The target is a rhodanese-like domain-containing protein from Henriciella. The site lies mostly on its loops, with some helical surface alongside, and the binder is a 91-residue minibinder.

Target sequence: MPVTKGDLMVRKAGGLLIDVRTPDEWRQTGVPVTAHTVSAEDPQFVQKVGELTGGDKSRRIALICRSDNRSAEARDTLMAAGFTNVTSINGGVTGPNGWIDADLPVRPYSN

Starting binder: DPRVDRLVALFRREFPDFRVTPFESAATPRHVVVVLETPDGEGFFVVVRKADIPADDAELLRRIDRIKARIRELRASGKVLGFEVLNLNGN

Here is the predicted structure of the unmutated complex.
């Protein structure tokens, strides 16, 4: 889905936006302001996403990465674990037509 | 940026008990995020488009007062589990 639809989904429809990049990437660029940070490289990725949803596997989730395949791979991982409403954000944070190209704000990632 | 400096100064005056820090990214040069942290570790991100910062201090203070009222509501709810995101220009 386009980044503007992903931002709107969180703001208006109670969706969950997750930045699946690495902590170094979060520190370098900041994080989409409405996104939670759970790295797709974290061995506990599925568990941590489940905690964010309060165990509701039907919760609407949008995943965002840098501009590569990681968000699509993370979506497939979550779907295999029983999450039923997961999408990947086109363009990621730094790609063409991505979060930053759409002039959407980032927040700091601290510590 | 004098506009950002003025914005931050007014937030610090209106939130004397909070840690108030501006965040700017070269990747998003049209925005500043005012980071407000309570002594208890609760965080609030106030998103501001730089072009939308009122030149009039009275108007800016009215917007900051709306942010203050919203933060009071969120803190009273007991539901601030992480950071909350607010928008200076009408949320």
């Amino acid at each position: 889905m386009p980044v503007t639809k992903g931002d709107l989904m969180v703001r208006k429809a109670g969706g969950l936006l997750i930045d699946v990049r690495t902590p170094d990437e979060w520190r370098q660029t900041g994080v989409p302001v409405t996104a939670h940070t759970v790295s797709a490289e974290d061995p506990q990725f599925v568990q941590k996403v489940g905690e964010l949803t309060g165990g509701d596997k039907s919760r609407r989730i949008a995943l965002i990465c840098r501009s590569d395949n990681r968000s699509a791979e993370a979506r497939d991982t979550l779907m295999a674990a029983g999450f039923t409403n997961v999408t990947s954000i086109n363009g990621g944070v730094t790609g063409p037509n991505g979060w930053i190209d759409a002039d959407l704000p980032v927040r700091p990632y601290s510590n | 940026d004098p506009r950002v400096d003025r914005l931050v100064a007014l937030f610090r005056r209106e939130f004397p008990d909070f840690r108030v820090t501006p965040f700017e990214s070269a990747a998003t040069p049209r925005h500043v995020v005012v980071v407000l942290e309570t002594p208890d570790g609760e965080g609030f991100f106030v998103v501001v488009r730089k072009a939308d910062i009122p030149a009039d201090d009275a108007e800016l203070l009215r917007r900051i007062d709306r942010i203050k009222a919203r933060i009071r509501e969120l803190r009273a709810s007991g539901k601030v589990l992480g950071f909350e995101v607010l928008n200076l220009n009408g949320n």

At the outset, the binder's strands and one loop rest against target Val33, Ile100 and the loop from Asp103 to Pro108. All structures and binding effects described here are computed, and none is measured. Each trial modifies the parent, meaning the best design so far, and is judged against it.

## Trial 1: p.Val33Ala

Binder Val33, in strand 2, only grazes target Val106. The replacement p.Val33Ala is worth a look, because it is predicted to impair binding. No reliable bound structure emerges, and the parent stays. So faint a contact explains little, though valine may support the sheet, since it suits strands better than alanine does.

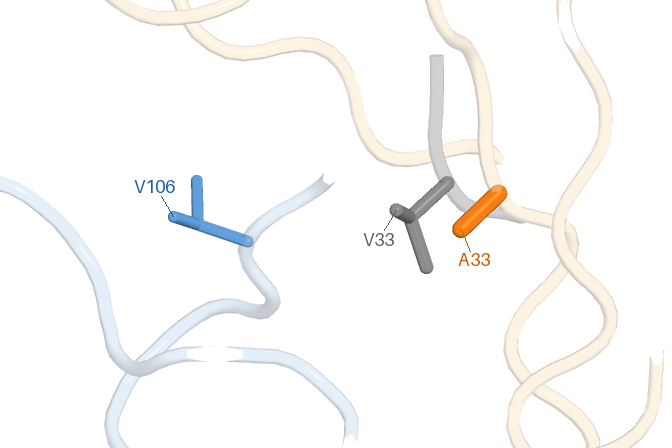
Binder p.Val33Ala near target Val106, with the old side chain gray, the new one orange and the target blue. Each close-up shows one of several predicted models, with close polar atoms joined by dashes; the text counts only contacts that most of the models share.

## Trial 2: p.Phe23Tyr

Binder Phe23, in strand 1, lies against target Val106, Arg107 and Pro108. The aromatic replacement p.Phe23Tyr leaves predicted binding about as it is. Tyrosine meets the same three residues, suggesting that the ring does the work and the hydroxyl adds little. Phe23 stays.

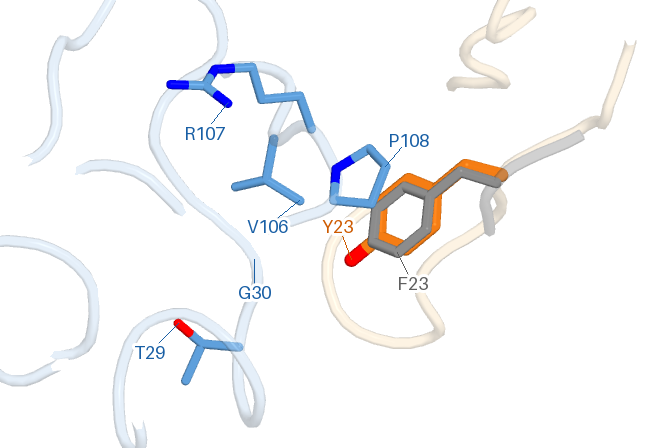
Binder p.Phe23Tyr beside target Val106, Arg107 and Pro108.

## Trial 3: p.His31Ser + p.Arg62Lys

Binder His31, in strand 2, rests on target Asp103 and Pro105, while binder Arg62, in helix 2, makes no lasting target contact. It is through p.His31Ser + p.Arg62Lys that the binder is modified, and its predicted affinity falls. The complex becomes uncertain, and the pair is dropped. Losing the histidine ring is a plausible cause, but neither replacement is tested alone.

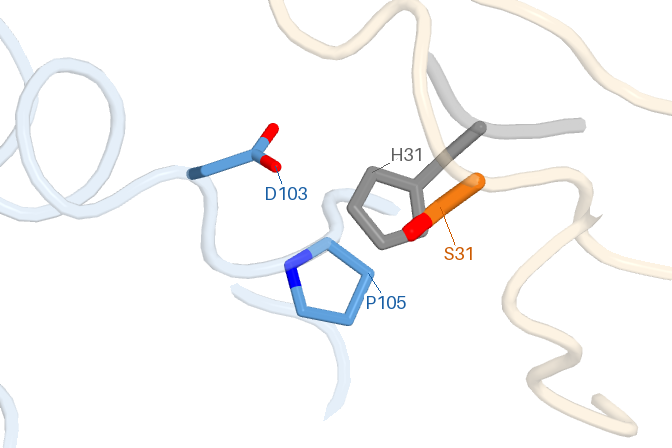
Binder p.His31Ser beside target Asp103 and Pro105.

## Trial 4: p.Thr28Tyr

Thr28, in a binder loop, touches target Val106. The model suggests that p.Thr28Tyr leaves affinity lower than before. The binder cannot be placed with confidence, perhaps because a large ring does not fit where the compact threonine sits. Thr28 is retained.

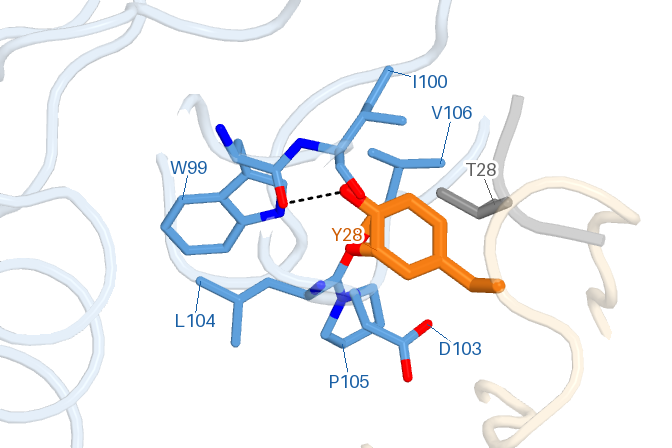
Binder p.Thr28Tyr with target Trp99, Ile100 and Asp103 through Val106.

## Trial 5: p.Phe23Trp

Binder Phe23 covers target Val106, Arg107 and Pro108 with a single ring. Enlarging it through p.Phe23Trp is worth a look, because it hardly moves predicted binding. Tryptophan keeps those partners and also reaches target Gly30, so the extra surface apparently brings no net benefit. The parent is unchanged.

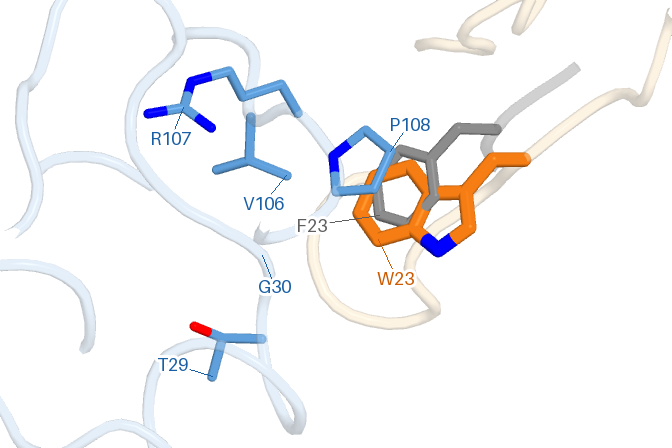
Binder p.Phe23Trp with target Gly30, Val106, Arg107 and Pro108.

## Trial 6: p.Phe23Glu + p.Ser25Tyr

Binder Phe23 lies along target Val106 to Pro108, and the binder's loop residue Ser25 brushes target Thr29 and Val106. The double replacement p.Phe23Glu + p.Ser25Tyr weakens predicted binding. It yields no dependable complex and is set aside. Glutamate could in principle pair with target Arg107, but probably covers valine and proline poorly. The bulky tyrosine may also contribute.

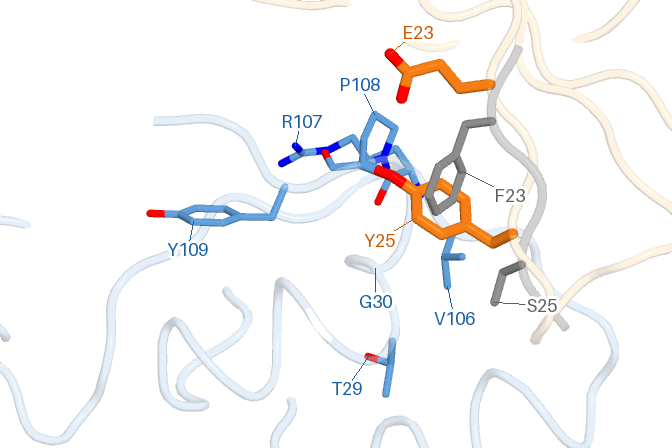
Binder p.Phe23Glu + p.Ser25Tyr near target Thr29 and Val106 through Tyr109.

## Trial 7: p.Phe23Val + p.Ser25Pro

Again the starting points are binder Phe23, on target Val106 to Pro108, and binder Ser25, just reaching target Thr29 and Val106. The binder is modified through p.Phe23Val + p.Ser25Pro, and its computed affinity falls. Its placement is unresolved, and the parent stands. Valine may be too short to substitute for the ring, or proline may distort the loop.

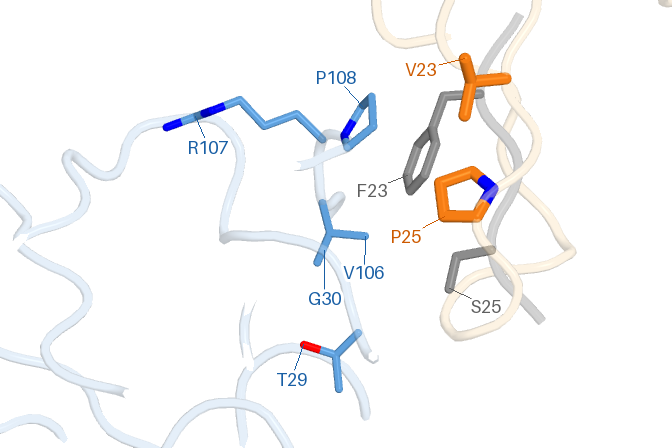
Binder p.Phe23Val + p.Ser25Pro near target Thr29, Gly30 and Val106 through Pro108.

## Trial 8: p.Ala27Val + p.His31Pro

Ala27, in the binder loop, touches target Ile100, and binder His31 meets target Asp103 and Pro105. The model suggests that p.Ala27Val + p.His31Pro leaves affinity lower than before. No trustworthy contacts can be read, and both are discarded. Proline lacks a backbone amide hydrogen and may disrupt strand 2, so this result says little about valine at position 27.

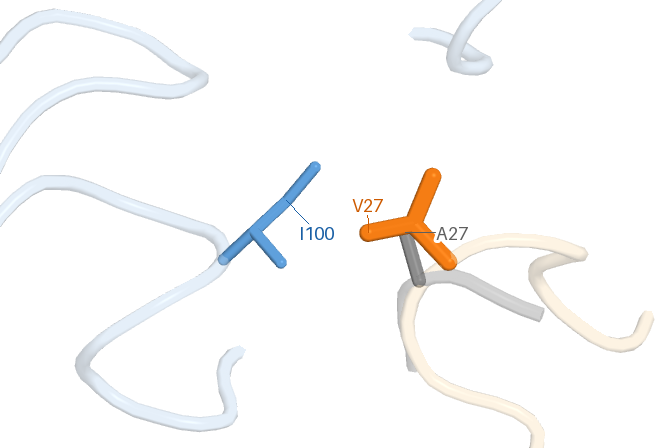
Binder p.Ala27Val beside target Ile100.

## Trial 9: p.His31Lys + p.Val47Ile

Binder His31 contacts target Asp103 and Pro105, while binder Val47, in strand 3, contacts target Val33 and Pro105. The pair p.His31Lys + p.Val47Ile merits a look, because it is expected to impair binding. The bound arrangement is uncertain, and neither is kept. Lysine may fit less well than histidine despite a charge that complements aspartate, or isoleucine may crowd the interface.

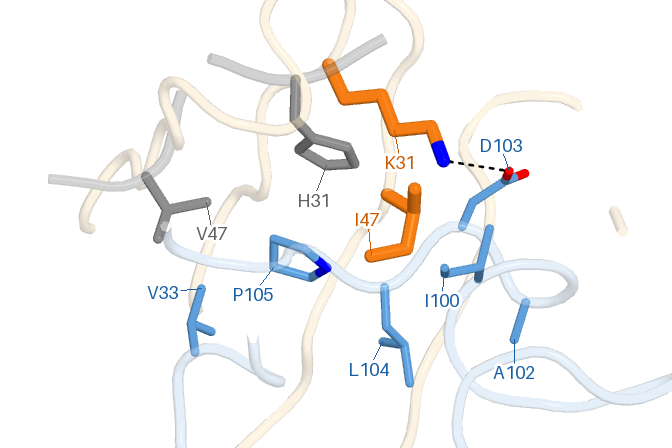
Binder p.His31Lys + p.Val47Ile with target Val33, Asp103 and Pro105.

## Trial 10: p.Ala27Tyr

Binder Ala27 offers target Ile100 a methyl group. The loop replacement p.Ala27Tyr strengthens predicted binding. Tyrosine keeps the Ile100 contact and adds target Thr29, so its ring probably helps by covering surface on both helical residues. This design becomes the parent.

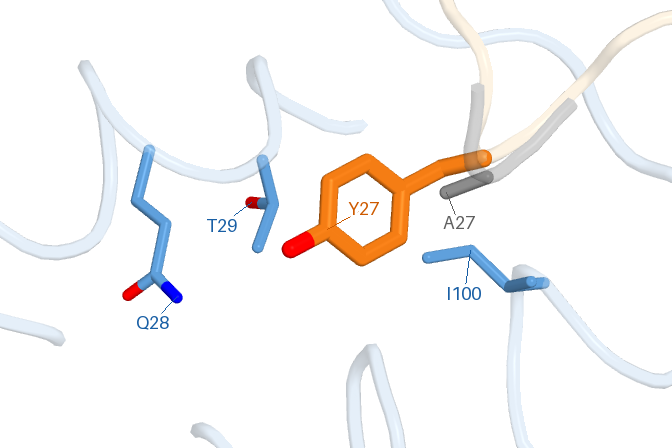
Binder p.Ala27Tyr with target Gln28, Thr29 and Ile100.

## Trial 11: p.Phe45Leu

Binder Phe45, in strand 3, sits against target Arg107 and Pro108. It is through p.Phe45Leu that the binder is modified, and its predicted affinity falls. Leucine holds on to Arg107 but loses Pro108. Aromatic faces pack well against proline rings, which may be why a smaller aliphatic side chain falls short. Phe45 stays.

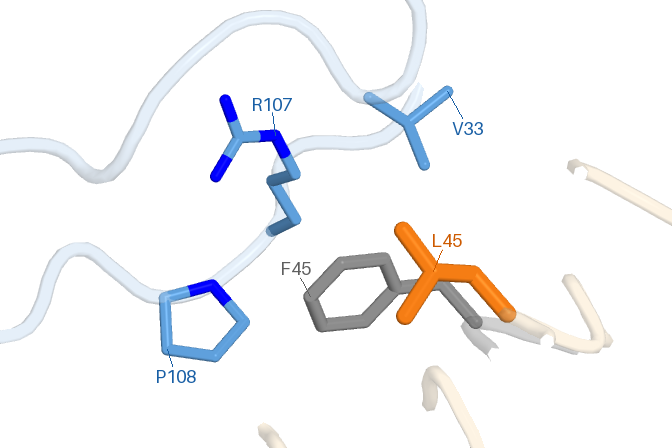
Binder p.Phe45Leu with target Val33, Arg107 and Pro108.

## Trial 12: p.Asn87Phe

Binder Asn87, in strand 4, makes only glancing contact with target Arg11. The model suggests that p.Asn87Phe leaves affinity higher than before. Phenylalanine packs against Arg11, whose long chain and flat guanidinium group suit an aromatic partner. Elsewhere, the backbone of binder Asn91 gains a hydrogen bond to target Lys12, while binder Phe83 loses contact with target His36. The gain may therefore reflect both the ring and a local adjustment. Phe87 joins Tyr27 in the parent.

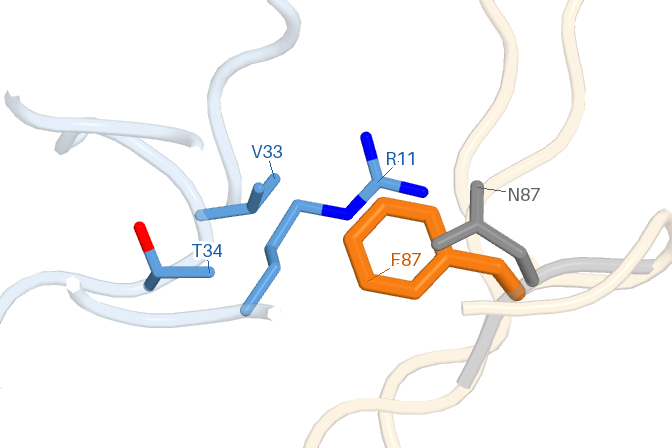
Binder p.Asn87Phe with target Arg11, Val33 and Thr34.

## Trial 13: p.Phe23Tyr

In this parent, binder Phe23 still rests on target Val106, Arg107 and Pro108. Here p.Phe23Tyr is worth another look, because it does not appreciably move predicted binding. The contacts are again preserved, which suggests that the hydroxyl is dispensable in this background too. It is not carried forward.

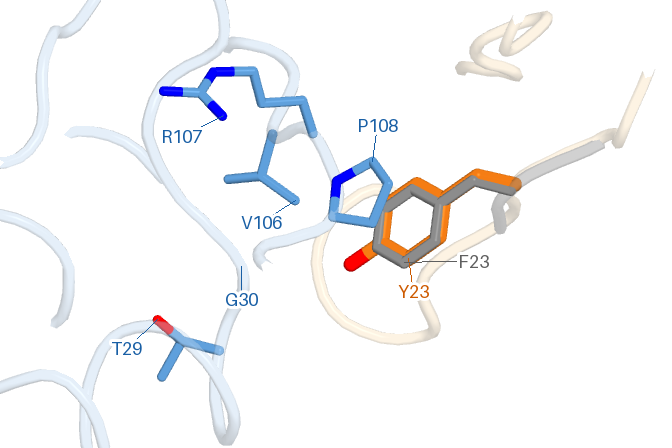
Binder p.Phe23Tyr near target Thr29, Gly30 and Val106 through Pro108.

## Trial 14: p.Phe23Leu + p.Tyr27Thr

Binder Phe23 covers target Val106 to Pro108, and binder Tyr27 spans target Thr29 and Ile100. The double replacement p.Phe23Leu + p.Tyr27Thr greatly weakens predicted binding. No convincing complex remains, and the parent is kept. Removing two rings probably strips packing from neighboring patches, although the share of each cannot be separated.

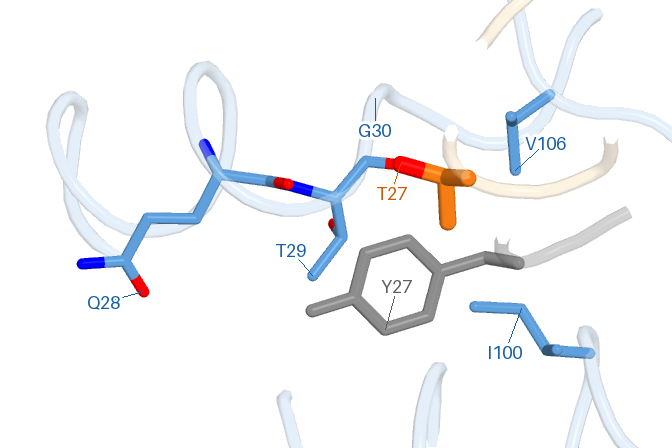
Binder p.Tyr27Thr with target Gln28, Thr29 and Ile100.

## Trial 15: p.Phe83Tyr

Binder Phe83, in strand 4, leans on target Arg107. The binder is modified through p.Phe83Tyr, and its computed affinity holds roughly steady. Tyrosine gives up that packing and just brushes target Ser110, suggesting that the Arg107 contact from this position matters little. Phe83 remains.

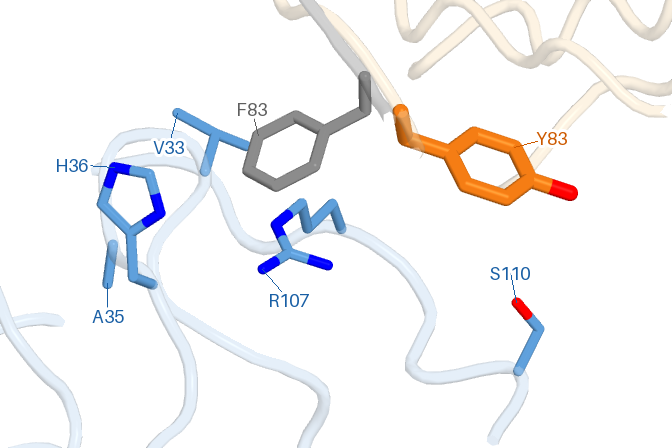
Binder p.Phe83Tyr with target His36, Arg107 and Ser110.

## Trial 16: p.Val47Ala + p.Val85Ala

Binder Val47, in strand 3, touches target Val33 and Pro105, and binder Val85, in strand 4, also touches target Val33. The model suggests that p.Val47Ala + p.Val85Ala leaves affinity far higher than before. Ala47 keeps only Pro105, while Ala85 meets target Val33 and Thr34.

Binder His31, itself unchanged, gains hydrogen bonds to the side chain and backbone of target Asp103 and now packs against target Leu104. Smaller side chains may let the sheet settle closer to the target. Neither alanine can take the credit alone, and both are carried forward.

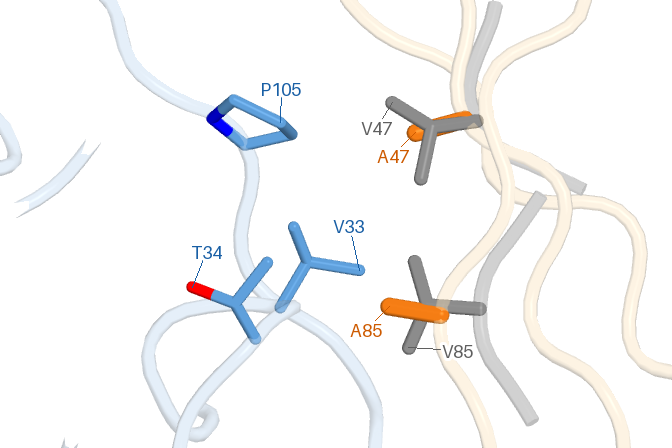
Binder p.Val47Ala + p.Val85Ala with target Val33, Thr34 and Pro105.

## What this target wants from a binder

The best design overall carries p.Ala27Tyr + p.Val47Ala + p.Val85Ala + p.Asn87Phe. It is predicted to bind far better than the starting design, and its interface is modelled with confidence.

Final binder: DPRVDRLVALFRREFPDFRVTPFESAYTPRHVVVVLETPDGEGFFVAVRKADIPADDAELLRRIDRIKARIRELRASGKVLGFEALFLNGN

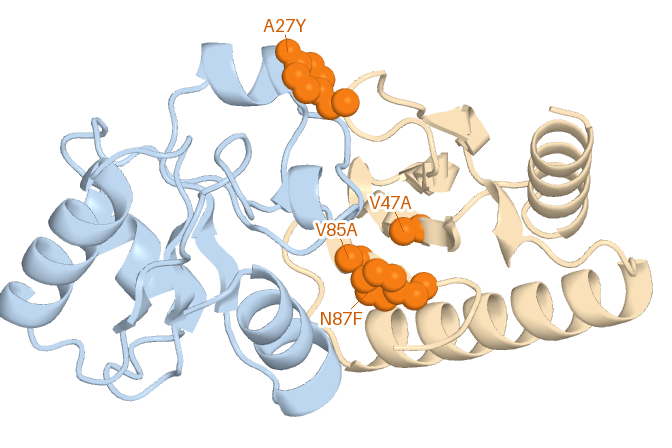
The whole final complex, with the target pale blue, the binder pale orange and the side chains that differ from the start as orange spheres.

The predictions favor aromatic side chains at four binder positions. Phe23 covers target Val106 to Pro108, where tyrosine or tryptophan serves about equally, and Phe45 meets target Arg107 and Pro108. Tyr27 spans target Thr29 and Ile100, while Phe87 lies against target Arg11, Val33 and Thr34 in the final complex. At binder positions 47 and 85, facing target Pro105, Val33 and Thr34, a pair of alanines is favored over a pair of valines.

The modelled polar contacts center on target Asp103, which forms salt bridges with binder Arg30 and Arg49 and hydrogen bonds with binder His31. Those arginines are never varied, so their value is inferred from the structure alone. At the binder's tail, Gly90 and Asn91 hydrogen bond to target Arg11, and Asn91 also to target Lys12.

The predictions argue against alanine at binder position 33, tyrosine in place of Thr28 and leucine in place of Phe45. Every design that loses the ring at position 23 or replaces His31 also fares worse, though each carries a second replacement. Overall, they favor a binder that keeps its polar partners for Asp103, lays rings on the surrounding patches and stays small at positions 47 and 85.